# Substitutions in a nanobody against chlorophyllide reductase

## The starting design and how it sits

The target is chlorophyllide reductase from Hyphomicrobiales, an enzyme of bacteriochlorophyll synthesis; the chain used here may be only one domain of it. The binder is a nanobody of 120 residues. Every structure and every outcome below is computed by a prediction model, and none has been tested at the bench.

Target sequence: MPFFHRKTALAIVGAAATLMQPFAATALPSTAKGQISVGQVMEMIEKADSSPTARQTLVAYVAGVGEAAGVMVDTIGNGGSRIVSCKNAFRLDTGSVRAALKTGAPRQSTWSETPATPLIVADMVKRAGCRIKN

Starting binder sequence: QVQLVESGGGLVQAGGSLRLSCAASGSTFSLYSMGWYRQAPGKQREVVATSSKDGTTYYADSVKGRFTISRDNDKNTVDLQMNNLKPEDTADYYCRALRELSPYVDLLYWGQGTQVTVSS

Co-folded model of the target and the binder:
């Protein structure tokens, strides 16, 4: 490669640094498989009061999870048979999520490697009062 | 993160009065719906009174006319004036801050609680 590297070396470093910006919604890593980690969700919850980025990210994440859960419940019930029914809407409050995550991952040393979404979905389904017909 | 600290609990004779205070830190207090909840031994936590960010108040039927919630957005406090106390009012009293971010997400914070005991 000719001297193209002189101009692009800073770009490569800049791209890596951009991915690790401290202003981001969370500085904590996803799991090795790229799943949202317990550590990331706990940090977003902690910062949501003071950080617009953390608030927006938390809202988008939870809305995505809740909407996907609702679509799945409706899909299973498609065709007029209500195989799954729920008493309440899917909704997150930071107290319930924090409790669910700490119950499912009690050791903070494991948070960077523990997927958050399964624990949050299990809690949402429980609190929504879902039951399966037959 | 919002932190809530309750004070003013204690022992009082039936018919007496207490004033609970909740101090909030770490946030824009005026964006929160504030409330007082209580939990008697062996009971579920129940709402006592709330003050929405727009100034709307709510009282549980069991406390209407006896309890008054007030908030001060300049001091970041929400108070509960409790008059004509009854033994049934004996409980741990908790301050709660709630901010609705979207139809799906609430920011919810609780204080550690303050004990109120009403002797007959």
């Amino acid at each position: 490669m000719p001297f193209f590297h002189r101009k692009t070396a800073l770009a490569i470093v800049g791209a890596a640094a951009t991915l690790m910006q401290p202003f981001a919604a969370t500085a904590l890593p996803s799991t090795a498989k790229g799943q949202i980690s317990v550590g990331q969700v706990m940090e977003m919850i902690e910062k949501a009061d003071s950080s617009p980025t953390a608030r927006q990210t938390l809202v988008a994440y939870v809305a995505g999870v809740g909407e996907a859960a609702g679509v799945m419940v409706d899909t299973i019930g498609n065709g007029g048979s209500r195989i799954v029914s729920c008493k309440n809407a899917f909704r997150l409050d930071t107290g319930s999520v924090r409790a669910a995550l700490k119950t499912g991952a009690p050791r903070q040393s494991t948070w960077s490697e523990t997927p958050a979404t399964p624990l949050i979905v299990a809690d949402m389904v429980k609190r929504a009062g879902c039951r399966i017909k037959n | 993160q919002v932190q809530l600290v309750e004070s003013g609990g204690g022992l009082v004779q039936a018919g007496g009065s207490l004033r609970l205070s909740c101090a909030a830190s770490g946030s824009t207090f005026s964006l929160y719906s504030m409330g007082w909840y209580r939990q008697a031994p062996g009971k579920q936590r129940e709402v006592v009174a709330t003050s929405s960010k727009d100034g709307t108040t709510y009282y549980a039927d069991s406390v209407k006319g006896r309890f008054t919630i007030s908030r001060d957005n300049d001091k970041n406090t929400v108070d509960l004036q409790m008059n004509n106390l009854k033994p049934e009012d004996t409980a741990d009293y908790y301050c709660r801050a709630l901010r609705e971010l979207s139809p799906y997400v609430d920011l919810l914070y609780w204080g550690q609680g303050t004990q109120v005991t009403v002797s007959s």

Both chains are numbered sequentially from their first residue, so binder positions do not follow an antibody numbering scheme.

In the starting model, the binder leans on its third loop, CDR3. Binder L101, V105 and L107 supply greasy contacts: L101 lies against target R55 and V59, V105 against target L58, V59 and V62, and L107 against target A48 and D49. Binder Y104 rests on target A63 and pairs backbone to backbone with target L92. Binder E100 and D106 both form salt bridges with target R91, while D106 also pairs through its backbone with target L92 and T94. Binder L108 covers target D93 and hydrogen-bonds to T94 through its backbone.

The first loop, CDR1, adds a hydrogen bond from binder Y32 to target D49. One feature looks awkward: binder R99 sits close to target R55, and both are positively charged.

Each step below is compared with the parent, meaning the best design so far.

## G26M

G26M yields a binder that is predicted to grip the target much more firmly than the starting design does, and it becomes the parent. Position 26 is in CDR1, where both the old glycine and the new methionine make only marginal contact with target D49. The visible change is next door. Binder S27 now hydrogen-bonds to D49 through its backbone, and its side chain bonds to both the backbone and the side chain of D49. A backbone hydrogen bond from binder S102 to target R91 disappears. The benefit therefore seems indirect, arising from the neighboring serine rather than from methionine's own contacts.

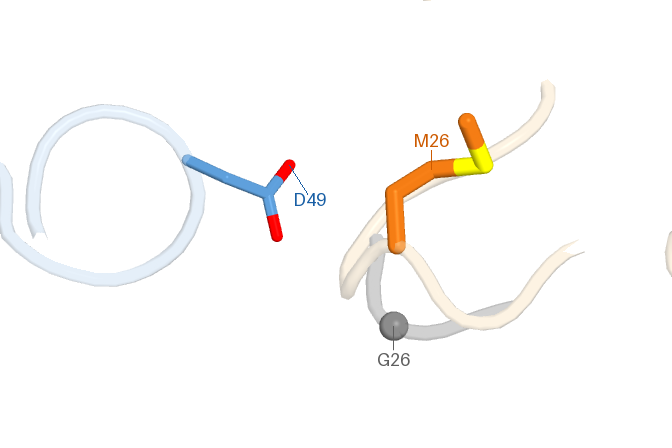
Close-up of G26M, with the old side chain in gray, the new one in orange and target residue D49 in blue. Only one of the repeated predictions is pictured each time, with dashes for its possible hydrogen bonds; the text goes by what most predictions agree on, which may be fewer bonds.

## L101Y/P103M/L108Y

Under L101Y/P103M/L108Y, binding to the target is predicted to be far worse, and the parent stays. All three positions are in CDR3. In the parent, L101 lies against target R55 and V59, P103 hydrogen-bonds to R91 through its backbone, and L108 covers D93 and G95 while its backbone bonds to T94. The model gives no trustworthy placement for the variant, so its new contacts cannot be read. Two leucines becoming bulkier tyrosines may crowd the loop, but the three changes cannot be separated here.

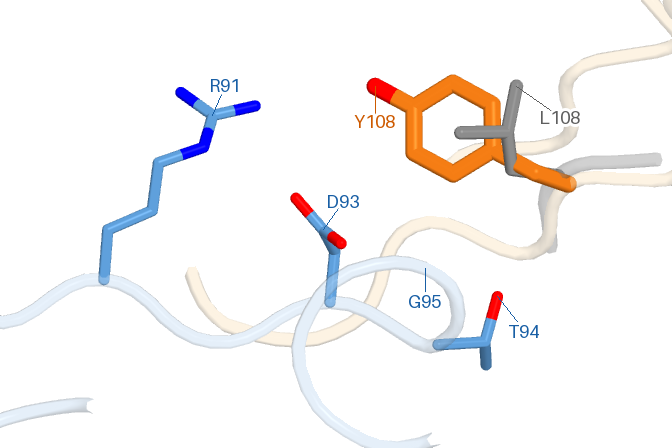
Close-up of L108Y beside target residues R91, D93, T94 and G95.

## S27K/S102D/Y104L

The modelled interface of S27K/S102D/Y104L is likely worse than that of the parent, so the substitutions are dropped. In CDR1, K27 keeps the backbone hydrogen bond to target D49 and touches S50, but the side-chain hydrogen bonds of S27 are gone. In CDR3, D102 still rests on target V59, as S102 did. L104 keeps the backbone pairing with target L92 but loses the contact with A63 and the hydrogen bond to E67. Nearby, binder M26, T28 and Y32 gain contacts with D49, evidently without making up the difference. One plausible contribution is that leucine has no polar group to offer E67.

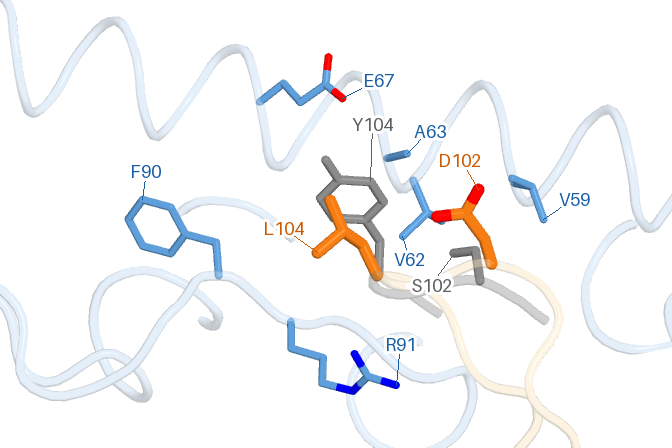
Close-up of Y104L and S102D beside target residues V59, V62, A63, E67, F90 and R91.

## Y104F/L107G

The interaction between the target and the Y104F/L107G variant is predicted to suffer badly, and the parent is kept. Both positions are in CDR3. The parent's Y104 touches target A63, hydrogen-bonds to E67 and pairs through its backbone with L92; its L107 sits against A48. No reliable arrangement is predicted for the variant. Phenylalanine lacks tyrosine's hydroxyl and glycine lacks a side chain altogether, so a polar contact and a greasy one are both at risk. Which loss matters more is not resolved.

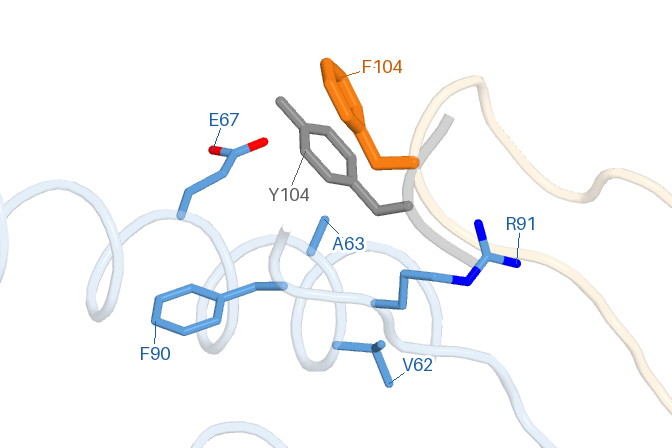
Close-up of Y104F beside target residues V62, A63, E67, F90 and R91.

## Y104Q/V105I

With Y104Q/V105I, the hold of the binder on the target is predicted to tighten, and the pair is carried forward. Q104 gives up the contact with target A63 and the hydrogen bond to E67, retaining only the backbone pairing with L92. I105 keeps V105's contacts with target L58, V59 and V62 and adds L92. The slightly larger isoleucine may fill this greasy patch more fully, though the pairing leaves the share of each substitution unknown.

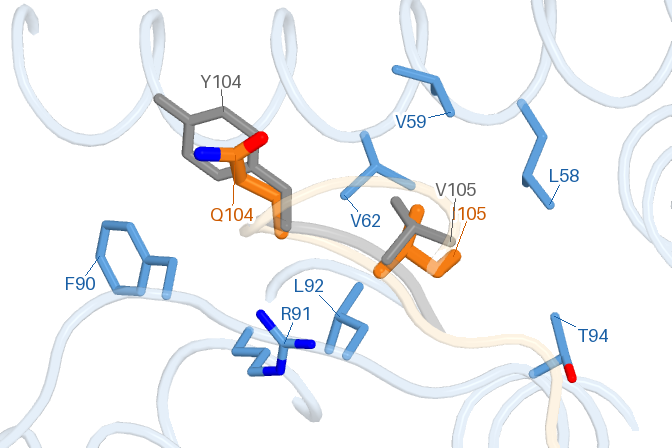
Close-up of V105I and Y104Q beside target residues L58, V59, V62, F90, R91, L92 and T94.

## M26G/I105V

M26G/I105V yields a binder that is expected to grip the target much less firmly than the parent, which remains in place. These substitutions restore the starting residues at both positions. G26 touches target D49 as marginally as M26 did, but S27 loses its backbone hydrogen bond to D49, its side-chain bond to the D49 backbone and its contact with S50. V105 loses target L92, while binder L107 gains D49. The smaller valine and the weakened CDR1 contacts both fit the decline, and their effects cannot be divided.

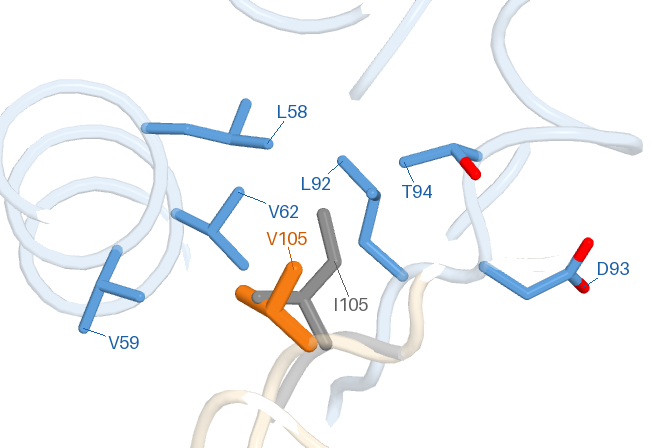
Close-up of I105V beside target residues L58, V59, V62, L92, D93 and T94.

## S27H/R99P

Under S27H/R99P, binding to the target is predicted to be far worse, and neither change is kept. The parent's S27 makes several hydrogen bonds to target D49 and touches S50. Its R99, in CDR3, rests against target R55 despite their matching charges. The variant has no dependable predicted pose. Histidine is much larger than serine and may not fit so close to D49, but the simultaneous proline leaves the cause open.

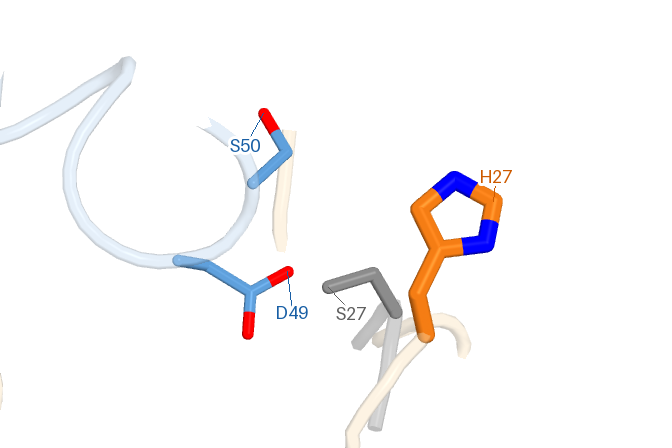
Close-up of S27H, laid onto the earlier design's pose, beside target residues D49 and S50.

## S27Q/L107V/Y109H

The modelled interface of S27Q/L107V/Y109H is likely much worse than that of the parent, which stands. Here S27 again gives up a compact side chain bonded to target D49, and L107 gives up some of the bulk that meets A48. Y109, at the end of CDR3, makes only slight contact with target I45, D49 and R98. The variant's placement is too uncertain to show what replaces these contacts. Glutamine's greater length may disturb the close fit of serine, though this step does not isolate it.

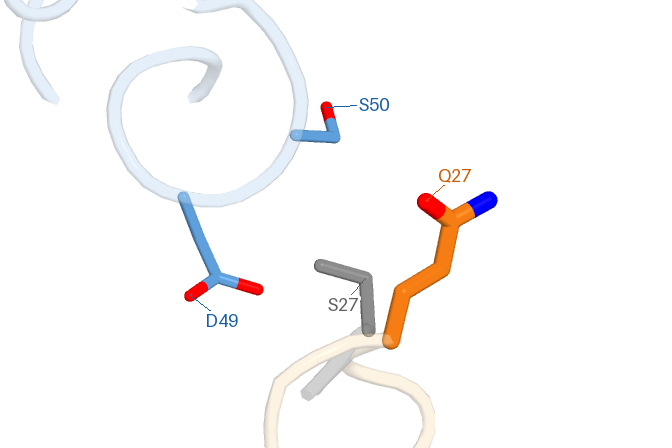
Close-up of S27Q beside target residues D49 and S50.

## S27P/L107R/Y109E

The interaction between the target and the S27P/L107R/Y109E variant is predicted to suffer severely, and the parent is unchanged. Proline removes the serine side chain that bonds to target D49, arginine replaces the leucine lying on A48, and glutamate replaces a tyrosine with only light contacts. Once more, the variant has no settled pose. A charged arginine is a poor match for a small greasy residue such as A48, which may be part of the trouble.

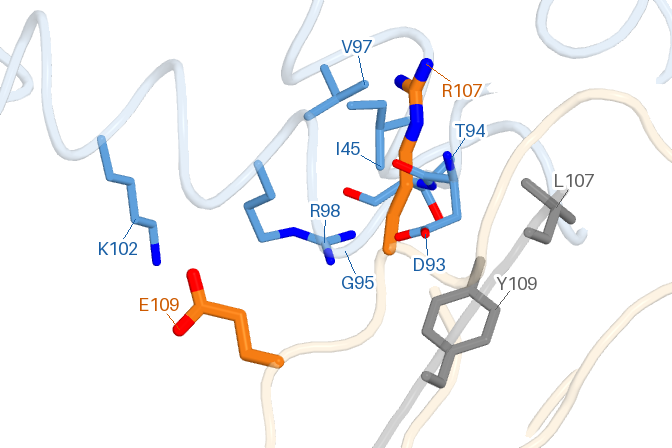
Close-up of L107R and Y109E, laid onto the earlier design's pose, beside target residues I45, D93, T94, G95, V97, R98 and K102.

## Y32T/S102G/L107I

With Y32T/S102G/L107I, the hold of the binder on the target is predicted to loosen greatly, so the parent continues. Y32 in CDR1 hydrogen-bonds to target D49; in CDR3, S102 touches V59 and L107 touches A48. The model does not place the variant with confidence. Threonine is far shorter than tyrosine and may not reach D49 in the same way. Leucine to isoleucine is the mildest of the three changes, but its own effect remains unknown.

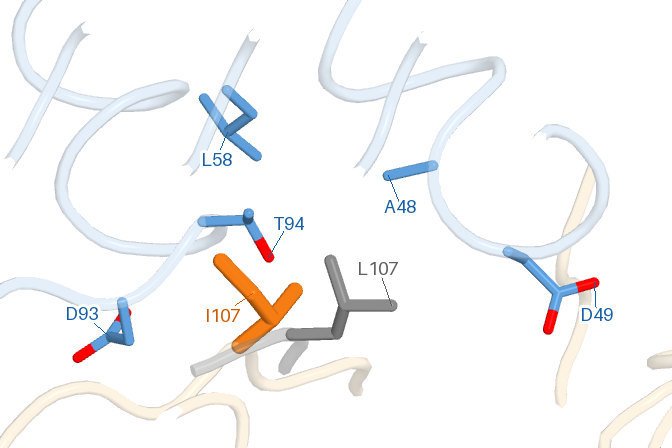
Close-up of L107I, laid onto the earlier design's pose, beside target residues A48, D49, L58, D93 and T94.

## Y32W/D106G

Y32W/D106G yields a binder that is predicted to grip the target much less firmly than the parent, and it is set aside. W32 lies against target D49 but no longer hydrogen-bonds to it. G106 keeps the backbone pairing with target L92 and T94 while losing the salt bridge to R91 and the contact with D93. There are gains too: binder R99 forms a salt bridge with D49, L107 touches D49, and the backbone of L108 bonds to target R98. The lost polar contacts may outweigh them, although the contacts alone do not settle why the drop is so large.

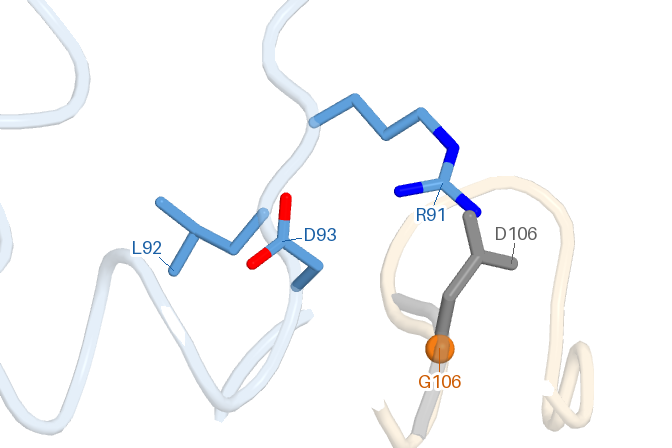
Close-up of D106G beside target residues R91, L92 and D93.

## I105Y

Under I105Y, binding to the target is predicted to be worse, and isoleucine stays. Y105 still touches target L58, V62 and L92, and gains D93 along with hydrogen bonds to both the side chain and the backbone of T94. It loses V59. Elsewhere, binder Q1 loses its contact with target E46 and S27 loses one hydrogen bond to the D49 backbone. This single substitution shows that added hydrogen bonds need not improve the prediction. Tyrosine may simply be too large and polar for a patch that suits isoleucine.

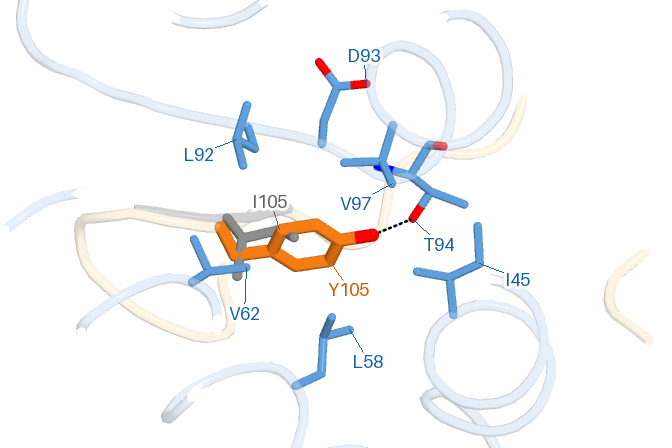
Close-up of I105Y beside target residues I45, L58, V62, L92, D93, T94 and V97.

## L101Y

The modelled interface of L101Y is likely much worse than that of the parent, which is retained. L101 in CDR3 lies against target R55 and V59, and with tyrosine there the model finds no convincing pose. Because nothing else changes, the decline belongs to this position. The likeliest reading is that the bulkier, more polar ring does not fit the space leucine occupies.

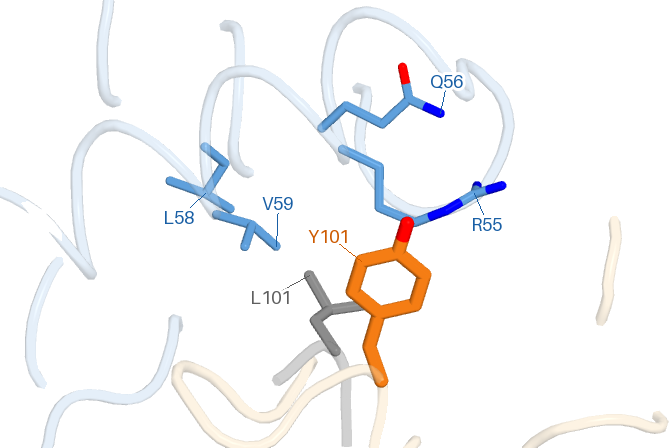
Close-up of L101Y beside target residues R55, Q56, L58 and V59.

## L108F/Y109F

The interaction between the target and the L108F/Y109F variant is predicted to suffer heavily, and the parent holds. F108 actually gains contacts, reaching target G95 as well as D93 and bonding through its backbone to both T94 and R98. F109 remains a marginal contact. The losses lie elsewhere: binder E100 no longer forms its salt bridge with target R91, S102 leaves V59, and S27 leaves S50. Losing a pairing of opposite charges is a reasonable partial explanation.

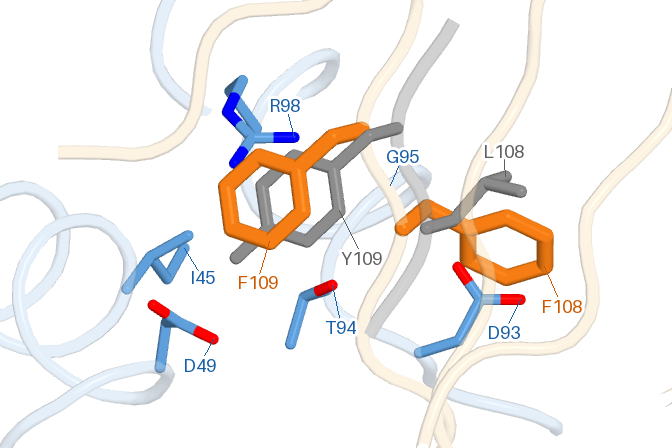
Close-up of L108F and Y109F beside target residues I45, D49, D93, T94, G95 and R98.

## T28S/Q104Y/D106S

With T28S/Q104Y/D106S, the hold of the binder on the target is predicted to tighten, and all three substitutions are carried forward. S28 in CDR1 touches target D49 as lightly as T28 did. Y104, restored in CDR3, now spreads over target V62, A63, G66, E67 and F90 while keeping its backbone pairing with L92. S106 loses the salt bridge to target R91 and the contact with D93 but keeps its backbone pairing with L92 and T94. Tyrosine's broad aromatic ring probably helps by covering more surface, though the trio was not split.

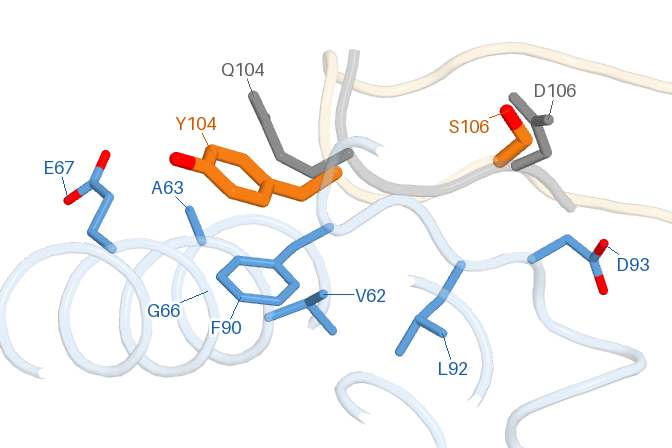
Close-up of Q104Y and D106S beside target residues V62, A63, G66, E67, F90, L92 and D93.

## Y32H/R99Y/L108Y

Y32H/R99Y/L108Y yields a binder that is expected to grip the target much less firmly than the parent, so none of it is kept. The parent's Y32 hydrogen-bonds to target D49, R99 rests on R55, and L108 covers D93 while its backbone bonds to T94. The variant lacks a pose firm enough to interpret. Swapping leucine for a larger, more polar tyrosine at 108 may contribute, but three changes at once prevent any assignment.

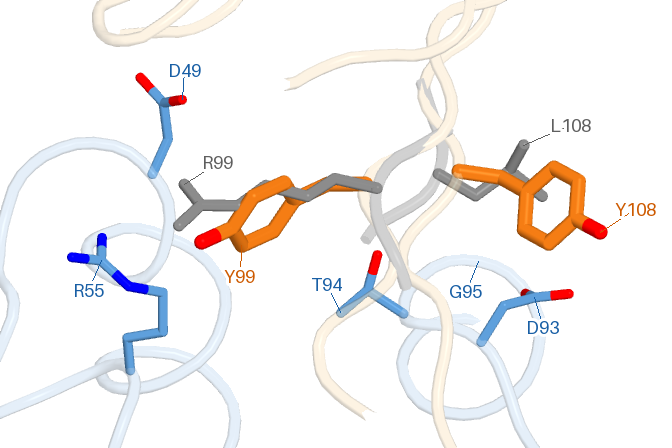
Close-up of L108Y and R99Y, laid onto the earlier design's pose, beside target residues D49, R55, D93, T94 and G95.

## M26H/R99Y

Under M26H/R99Y, binding to the target is predicted to be far worse, and the parent remains. H26 grazes target D49 much as M26 did. Y99 removes the like charge near target R55, yet it only skims that residue, where R99 had rested more fully against it. These small differences do not explain so large a decline. They do suggest that the apparent charge clash is not an easy point to improve.

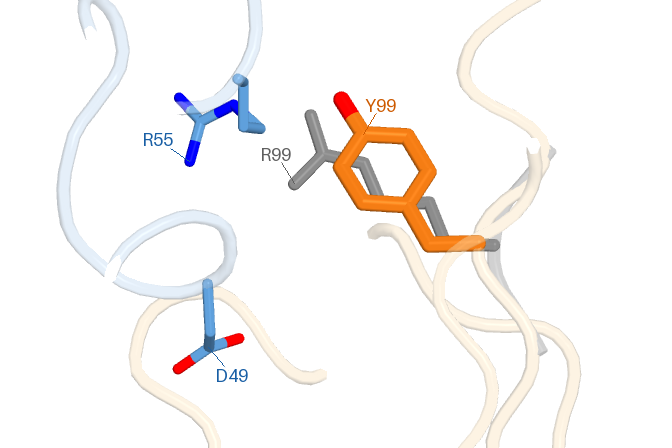
Close-up of R99Y beside target residues D49 and R55.

## I105V/S106N

The modelled interface of I105V/S106N is likely much worse than that of the parent, which is kept. V105 retains target L58, V59 and V62 but loses L92 and D93. N106 preserves the backbone pairing with L92 and T94 and adds contact with D93. Meanwhile, binder Y104 loses V62, G66 and E67. Valine's smaller size may leave the greasy patch less well filled, but the asparagine could also share responsibility.

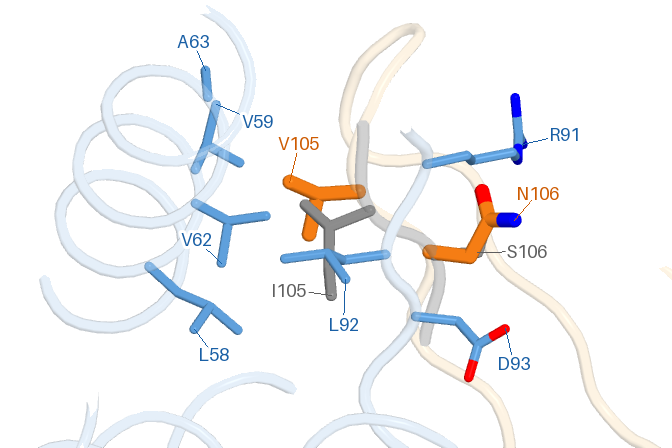
Close-up of I105V and S106N beside target residues L58, V59, V62, A63, R91, L92 and D93.

## The final design

The overall best is the parent from T28S/Q104Y/D106S. Relative to the starting design it carries G26M/T28S/V105I/D106S, with tyrosine back at 104, and it is predicted to bind far better.

Final binder sequence: QVQLVESGGGLVQAGGSLRLSCAASMSSFSLYSMGWYRQAPGKQREVVATSSKDGTTYYADSVKGRFTISRDNDKNTVDLQMNNLKPEDTADYYCRALRELSPYISLLYWGQGTQVTVSS

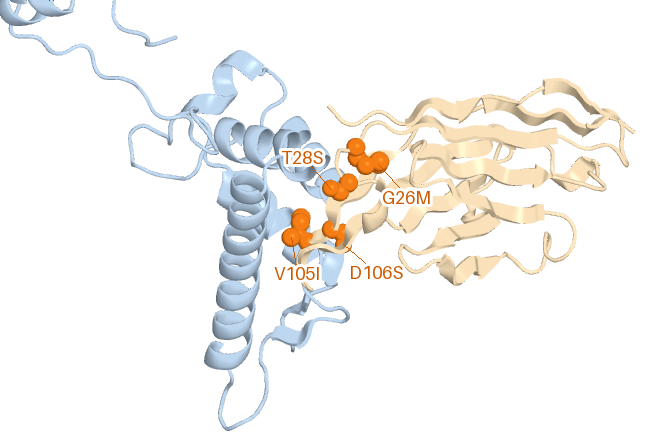
The whole final complex, with the target in pale blue, the binder in pale orange and the side chains that differ from the start shown as orange spheres.

## What this target wants from a binder

The predictions favor a CDR3 that presents greasy side chains to target L58, V59, V62 and L92. At 105, isoleucine is the best choice seen: tyrosine alone is worse, and both returns to valine accompany large declines, though always with another change. At 101, leucine is favored over tyrosine, a result confirmed by a single substitution. Leucine also remains the safest choice at 107 and 108, where every replacement tried falls within a losing combination.

Position 104 suits a broad aromatic residue that can cover target V62, A63, G66, E67 and F90. The evidence is shared with other changes, and glutamine appeared in one improved design, so tyrosine is favored rather than shown to be essential. At 106, serine works in the best design, which suggests that the salt bridge from aspartate to target R91 can be spared while binder E100 still makes one.

Around target D49, the predictions favor methionine at 26, a compact serine at 27 and a tyrosine at 32. Only the gain from G26M is isolated; the replacements at 27 and 32 all lose alongside other changes. Binder R99 also looks best left alone, despite its like-charged neighbor, since proline and tyrosine appear there only in losing combinations.

The main things to avoid are oversized or polar side chains in the greasy patch, and judging a substitution by its count of new hydrogen bonds: I105Y gains several and is still predicted to be worse.